# Design review of a minibinder against a Bacteroidota GIY-YIG nuclease family protein

The starting design was an 81-residue, three-helix minibinder against a GIY-YIG nuclease family protein from Bacteroidota.

Target sequence: MRQYNFFTYILTNHDRTVLYTGVTKDLEIRLIQHYFGSDNKDSFTAKYKCFYLVWFERHQYVQHAIDKEKQIKGLSRNKKIAMIEAENKNWTFLNKEIMEWPPIDPRADSSLRSE

Starting design: MSRRERRRAIRRAERALRRALRRYRRQKRLLRQFRAAAGPGVPLSELFRNPAFSRLFNKATRIMARIERILRRLRRLEAMQ

Predicted complex (target, then binder):
């Protein structure tokens, strides 16, 4: 019964001035995708370098994760800050709790194969 | 879009999500098996030197990109209320 884990999460840039809210099935792979822009190099997170996880919440059902994301996106900036600080007072980057950080490019062997 | 059309679109997206989740679980299982065979404590940087692991990992990322697109579609359909 654990095959349906979804995550609602918030990323920020290094200076903690920009916030991105998302939903994913797998935080580890999603953080890698954001960092390297592998799904869209013109994405908001690639453009503003929002790679640093500051908040997340696990949901058993996809609809609950989507509802939470919608709730968060409807909050004012100050309310988002208060929500984050309730669980992460110091805005610690939580990436190392999820995976090795910084990540290794999953396509690094192709770049190392330069002739 | 009518309420009935929206519900049908949601059900189609949910079926697509279930299919993508099954494929994703299989890829994650293959990755776990590869990592277990490589031994405890082997870092991802070393695993990625093996093209077989890289191919499995890259397939998992492509399936995740599909899952992300389906999730975006569900979010849009929910916003049409």
């Amino acid at each position: 019964m654990r095959q349906y884990n979804f995550f609602t999460y918030i990323l920020t840039n290094h200076d903690r001035t920009v916030l991105y809210t998302g939903v994913t099935k797998d935080l580890e792979i999603r953080l890698i995708q954001h960092y390297f822009g592998s799904d869209n190099k013109d994405s908001f997170t690639a453009k503003y370098k929002c790679f640093y996880l500051v908040w997340f919440e696990r949901h058993q059902y996809v609809q609950h994760a989507i509802d939470k994301e919608k709730q968060i996106k409807g909050l004012s900036r100050n309310k988002k800050i208060a929500m984050i600080e309730a669980e992460n007072k110091n805005w610690t980057f939580l990436n190392k709790e999820i995976m090795e950080w910084p990540p290794i490019d999953p396509r690094a062997d192709s770049s190392l194969r330069s002739e | 879009m009518s309420r009935r059309e929206r519900r049908r679109a949601i059900r189609r997206a949910e079926r697509a999500l279930r299919r993508a989740l099954r494929r994703y679980r299989r890829q994650k299982r293959l990755l776990r098996q590869f990592r277990a065979a490589a031994g405890p404590g082997v870092p991802l940087s070393e695993l990625f030197r093996n093209p077989a692991f890289s191919r499995l990992f890259n397939k998992a990322t492509r399936i995740m990109a599909r899952i992300e697109r389906i999730l975006r579609r569900l979010r849009r359909l929910e916003a049409m209320q």

Binder helix 3 ran across the target, from Phe57 against target Ile32, through Met64 over target Thr24 to Asp26 and Ile29, to salt bridges from Glu68 and Arg75 to target Arg30 and Glu69. Helix 1 touched the target's N-terminal residues and its Lys25–Asp26 loop, while helix 2 met a loop stretch around target Glu100 and Ile104. All structures and binding effects described here were computed, and none was measured.

1. Glu14Thr and Tyr24Leu, both in helix 1, made the design more likely to bind, by the model, and this candidate became the current lead. Neither residue at position 14 had a steady contact. Tyr24 had lain against target Lys25, Asp26 and Ile29 and hydrogen-bonded to Asp26, whereas leucine touched only Lys25. The binder shifted, bringing its Lys28 onto target Ile29 and its Leu44 onto target Ile32 and Pro103, while its Phe48 left target Ile104 and Pro106. The smaller side chain may have allowed a better seating, though neither substitution was tested alone.

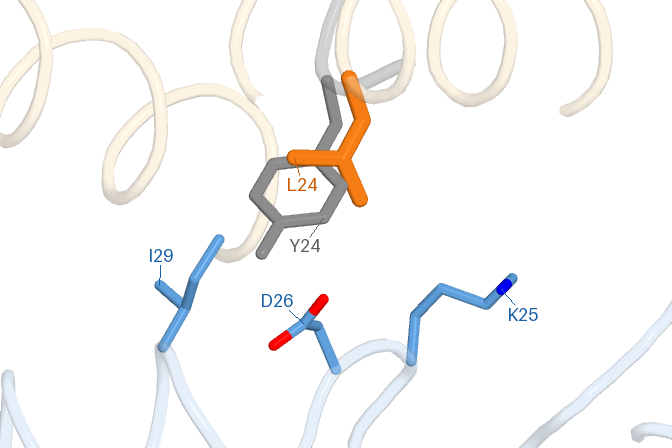
Tyr24Leu near target Lys25, Asp26 and Ile29, with the old side chain gray, the new one orange and target residues blue, as in all the close-ups. Dashes in these pictures mark polar contacts in a single prediction; the text follows the consensus of the predictions, so the two can differ.

2. Phe57Tyr and Met64Leu, in helix 3, scored below the current lead and were dropped. Leu64 kept methionine's contacts with target Asp26, Ile29 and Arg30. Phe57 had rested on target Ile29, Ile32 and Gln33; tyrosine kept Ile32, reached Pro106 and hydrogen-bonded to Glu28. The pose moved, undoing the recent gains at binder Lys28 and Leu44, which suggested that the new hydrogen bond did not repay the lost packing.

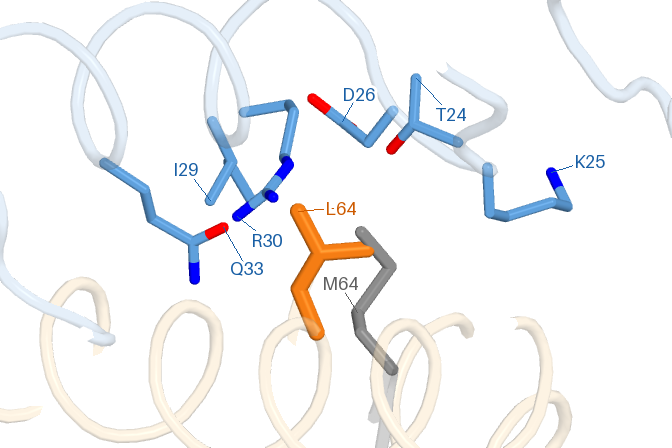
Met64Leu among target Thr24, Lys25, Asp26, Ile29, Arg30 and Gln33.

3. With Lys28Arg in helix 1 and Phe57Tyr in helix 3, predicted binding was far weaker, and the current lead stood. Lys28 had formed a salt bridge with target Asp26 and, like Phe57, leaned on target Ile29. The candidate could not be placed reliably on the target, so its contacts offered no explanation.

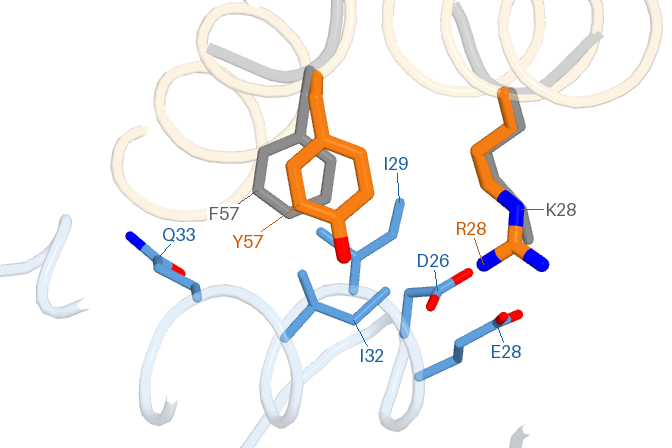
Phe57Tyr and Lys28Arg laid onto the earlier design's pose, near target Asp26, Glu28, Ile29, Ile32 and Gln33.

4. Ala65Asp, in helix 3, was predicted to be advantageous and entered the current lead. Alanine had made no lasting contact, but aspartate formed a salt bridge with target Arg30. Nearby, binder Glu68 gained packing against target Val23 and Thr24 and a hydrogen bond to Thr24. Pairing the arginine's positive charge probably helped settle this part of the helix.

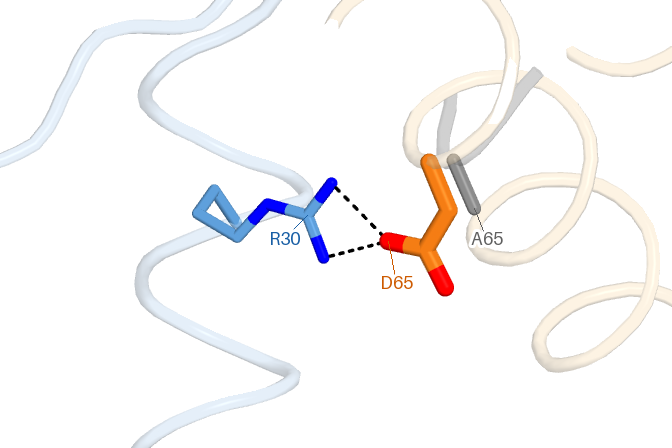
Ala65Asp beside target Arg30.

5. Gly41Trp, in the loop after helix 1, and Phe57Ile, in helix 3, left the design less likely to bind, by the model, and were not kept. Position 41 did not engage the target before or after. Isoleucine only grazed target Ile32, where phenylalanine had covered Ile29, Ile32 and Gln33. Binder Ala60 met target Ile29, but binder Glu68 lost its hold on target Thr24. The shorter, branched side chain probably could not replace the ring, although losing a flexible glycine may also have mattered.

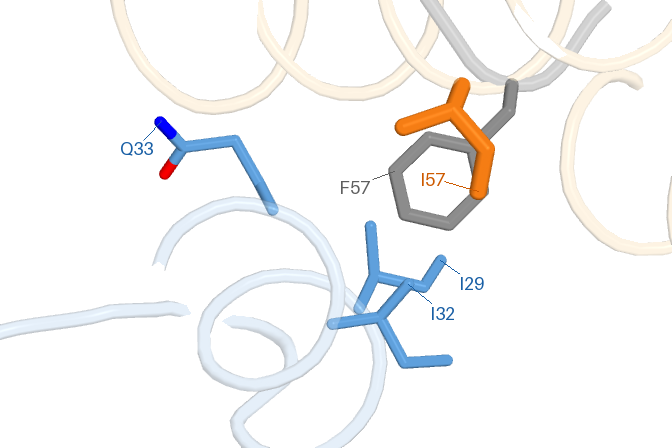
Phe57Ile against target Ile29, Ile32 and Gln33.

6. Asp65Gln, in helix 3, scored far below the current lead, so aspartate stayed. The neutral amide gave up the salt bridge to target Arg30 and merely brushed target Asp39. Binder Leu44, Met64 and Glu68 also lost packing on target Phe36, Arg30 and Val23, respectively. Since both alanine and glutamine fared worse than aspartate, negative charge appeared to be what counted here.

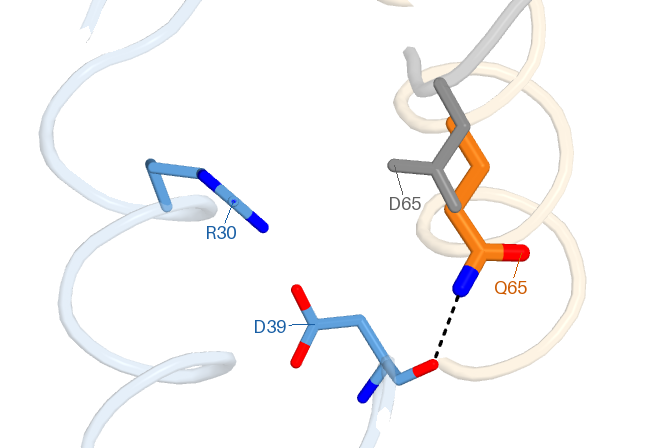
Asp65Gln with target Arg30 and Asp39.

7. Val42Glu, in the loop before helix 2, and Phe48Ile, within that helix, were predicted to be very damaging and were discarded. Valine's faint contact with target Glu100 disappeared. Phe48 had spanned target Ile32 and Phe36, but isoleucine reached only Phe36, and binder Glu68 lost packing on target Val23 and Thr24. Poorer hydrophobic coverage or a new acid near target Glu100 could each have contributed.

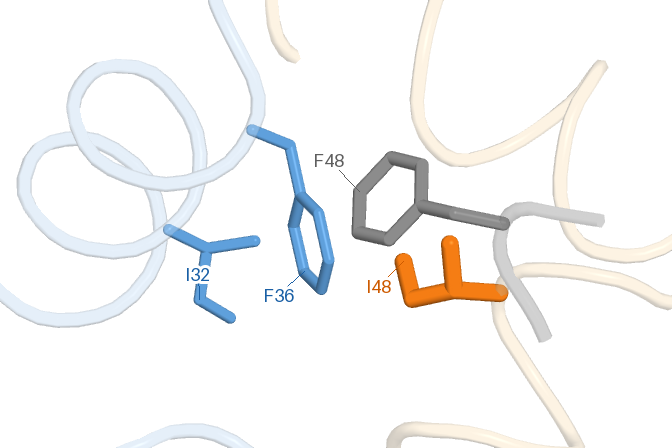
Phe48Ile next to target Ile32 and Phe36.

8. Thr61Val, in helix 3, gave stronger predicted binding and was carried into the current lead. Both residues packed against target Gln33, so the contacts did not explain the gain. Valine has nearly threonine's shape with a methyl in place of the hydroxyl, which may have suited a partly buried position.

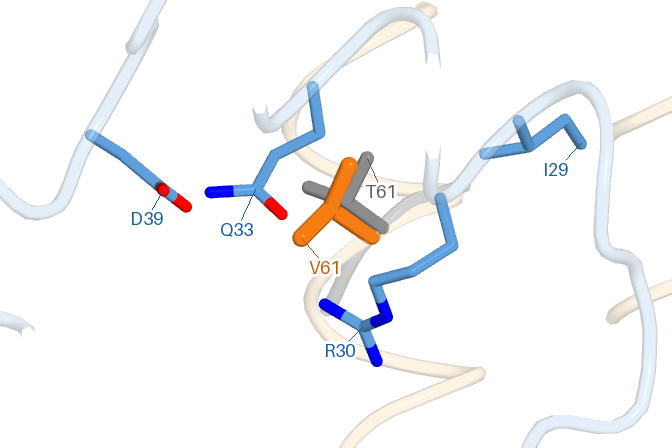
Thr61Val among target Ile29, Arg30, Gln33 and Asp39.

9. Phe57Trp, in helix 3, made binding much less likely, by the model, and phenylalanine was retained. Tryptophan kept target Ile32 but traded Ile29 and Gln33 for Pro106. As the binder shifted, its Leu17, Leu21 and Phe48 found new contacts, but its Lys28 left target Ile29, its Leu44 left target Ile32, and its Arg35 lost a salt bridge to target Glu100. The larger ring seemed to fit this surface less well.

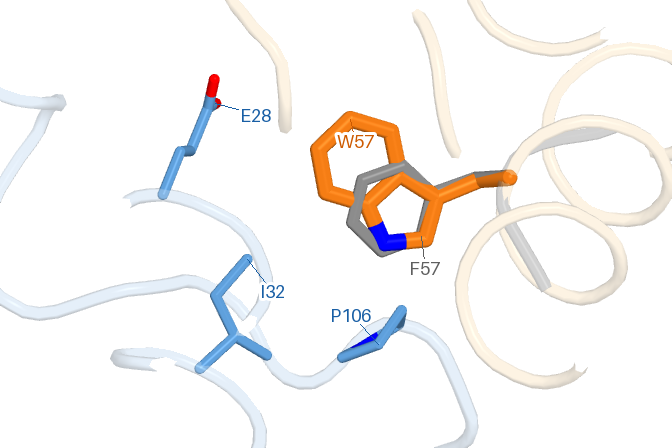
Phe57Trp near target Glu28, Ile32 and Pro106, with the old binder laid onto the new pose.

10. Ser45Phe and Phe48Trp, both in helix 2, scored far below the current lead and were set aside. Serine had rested on target Ile104, whereas Phe45 only skimmed Ile104 and Glu100. Trp48 left target Ile32 and Phe36 for Ile104 and Pro106. The pose changed, and despite new hydrogen bonds from binder Asn58 and Asp65, the same Lys28, Arg35 and Leu44 contacts were lost as in candidate 9. The added bulk may have pushed helix 2 off the target helix.

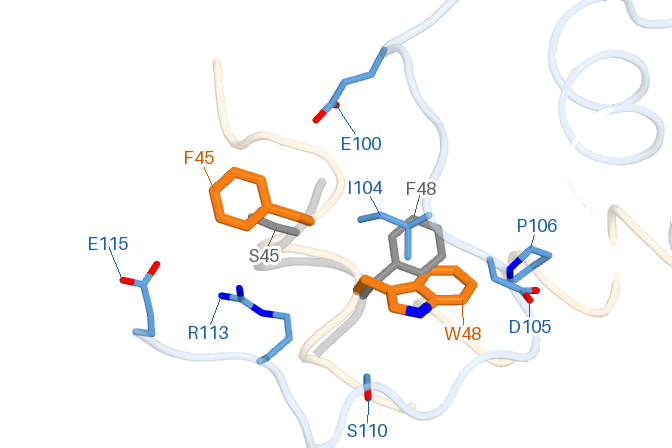
Phe48Trp and Ser45Phe near target Glu100, Ile104, Asp105 and Pro106, with the old binder laid onto the new pose.

11. Arg3Ala, at the start of helix 1, was predicted to be tolerated but brought no clear gain, so the current lead was unchanged. Neither side chain made a steady contact with the target, consistent with a position away from the interface.

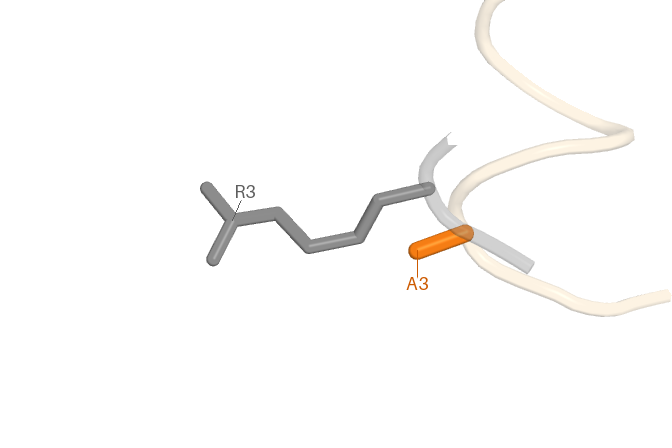
Arg3Ala, with no target residue close enough to be drawn.

12. Met64Leu and Arg75Val, in helix 3, scored above the current lead and replaced it. Leu64 added target Lys25 to methionine's contacts with Asp26, Ile29 and Arg30. Val75 gave up arginine's salt bridge, by then to target Asp67, but lay against target Gln63 as well as Ile66. Binder Glu68 gained a hydrogen bond to the backbone of target Lys25, and binder Ser45 and Arg72 met target Phe36 and Ile66, respectively, while binder Leu21 left target Lys25. Compact nonpolar side chains may have let the helix sit closer, but the credit could not be divided.

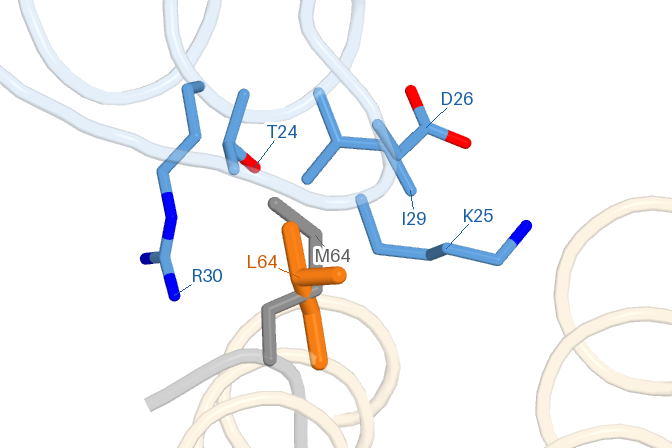
Met64Leu over target Thr24, Lys25, Asp26, Ile29 and Arg30.

13. Lys28Gln in helix 1 and Phe48Leu in helix 2 weakened predicted binding and were not adopted. Glutamine reduced the salt bridge with target Asp26 to a hydrogen bond and lost target Ile29. Leucine, like isoleucine earlier, held target Phe36 but not Ile32. The contacts recently gained by binder Glu68 and Arg72 also went. Either the lost charge or the lost ring could have been responsible.

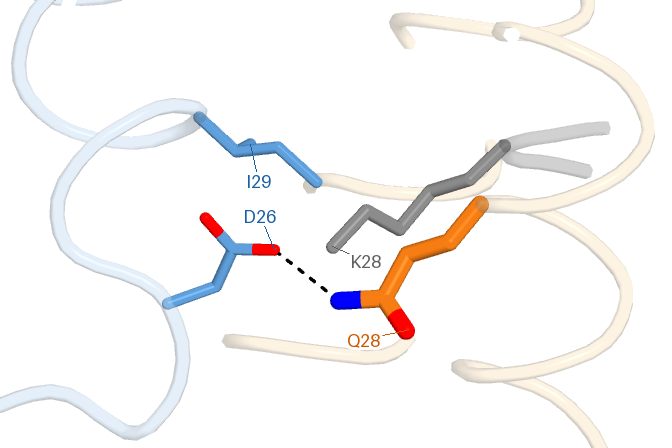
Lys28Gln beside target Asp26 and Ile29.

14. Ser45Ile, in helix 2, scored about level with the current lead, which kept its serine. Isoleucine preserved the contact with target Phe36 and added Ile104 and Asp105. Extra contact with this target loop apparently offered little.

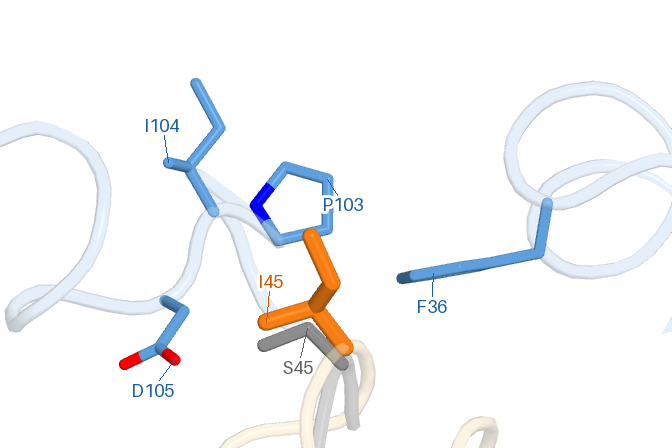
Ser45Ile near target Phe36, Pro103, Ile104 and Asp105.

15. Glu68Asp, in helix 3, left predicted binding essentially unchanged and was not taken forward. Aspartate reproduced the packing and hydrogen bond with target Thr24, the hydrogen bond to the backbone of target Lys25 and the salt bridge with target Arg30. The carboxylate seemed to matter more than the length of the side chain.

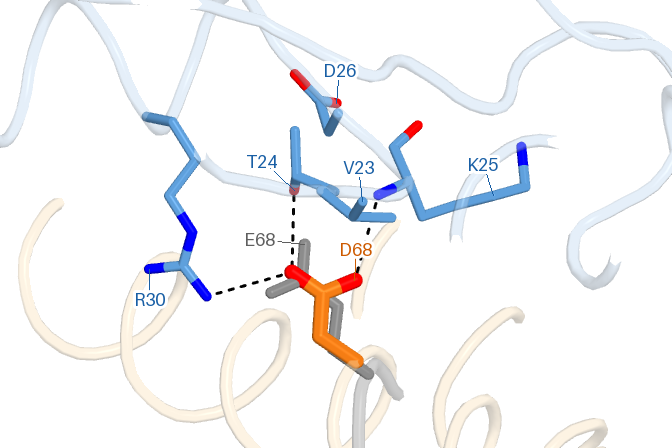
Glu68Asp among target Val23, Thr24, Lys25, Asp26 and Arg30.

16. Ser45Asp in helix 2 and Leu64Met in helix 3 were predicted to be damaging, and the current lead held. Asp45 touched target Ile104 instead of Phe36, and methionine lost leucine's contact with target Lys25. This fitted a preference for leucine, but placing an acid near target Glu100 and Asp105 may also have been costly.

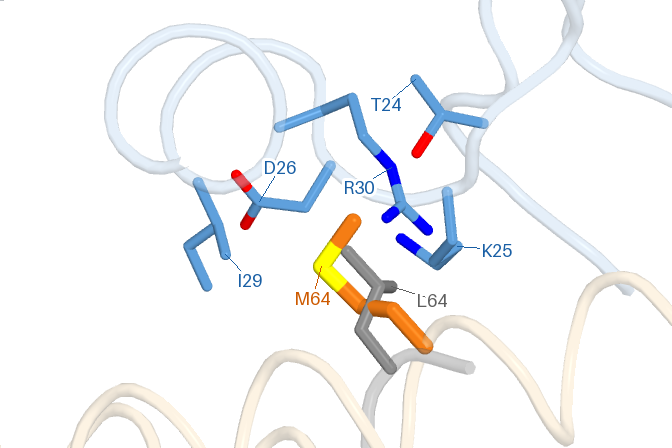
Leu64Met over target Thr24, Lys25, Asp26, Ile29 and Arg30.

17. For Arg35His in helix 1 with Phe57Trp in helix 3, predicted binding was far weaker, and neither was kept. Histidine lost the salt bridge to target Glu100, and binder Leu44 lost its packing and backbone hydrogen bond to the same residue. Tryptophan retained phenylalanine's contacts this time, yet it had fared poorly on its own earlier, so the decline could not be assigned to the broken Glu100 interactions alone.

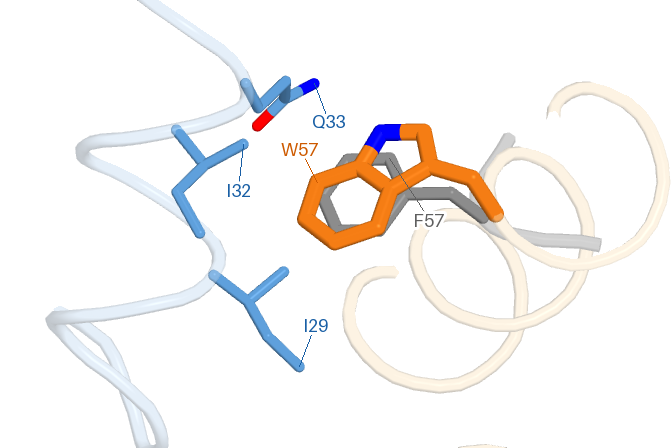
Phe57Trp against target Ile29, Ile32 and Gln33.

The best design overall was candidate 12, carrying Glu14Thr, Tyr24Leu, Thr61Val, Met64Leu, Ala65Asp and Arg75Val. It scored far above the start, and its interface was predicted with confidence.

Final design: MSRRERRRAIRRATRALRRALRRLRRQKRLLRQFRAAAGPGVPLSELFRNPAFSRLFNKAVRILDRIERILRRLVRLEAMQ

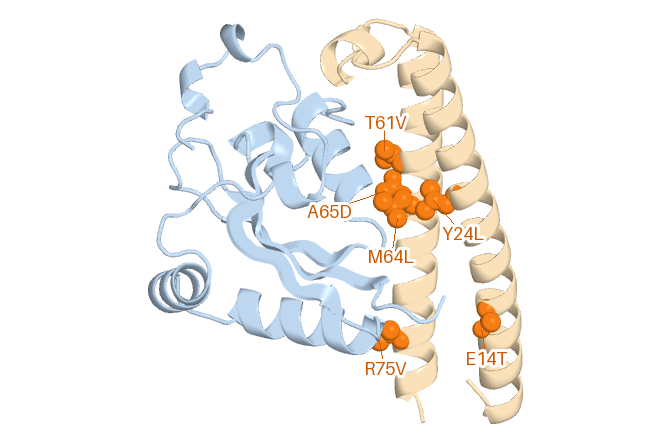
The final complex, with the target pale blue, the binder pale orange and side chains that differ from the start as orange spheres.

The predictions favored hydrophobic coverage of the target helix bearing Ile29, Ile32, Gln33 and Phe36, supplied by binder Leu44, Phe48, Phe57, Val61 and Leu64. Every candidate that replaced either phenylalanine scored lower, though only Phe57Trp was tested alone. Farther along helix 3, binder Leu71 covered target Phe6, Lys25 and Val62, and binder Val75 covered target Gln63 and Ile66.

Around that core, the model favored matched charges. The clearest case was binder Asp65 against target Arg30, supported by either acid at binder position 68, which also hydrogen-bonded to target Thr24 and the Lys25 backbone. Binder Lys28 and Arg35 paired with target Asp26 and Glu100 and looked worth keeping, although neither was changed in isolation.

The predictions argued against neutralizing binder position 65, against swapping Phe48 or Phe57 for aliphatic or larger aromatic residues, and, more tentatively, against acids at binder positions 42 and 45. Above all, they disfavored shifts toward target Pro106 that gave up the binder's hold on target Ile29 and Ile32.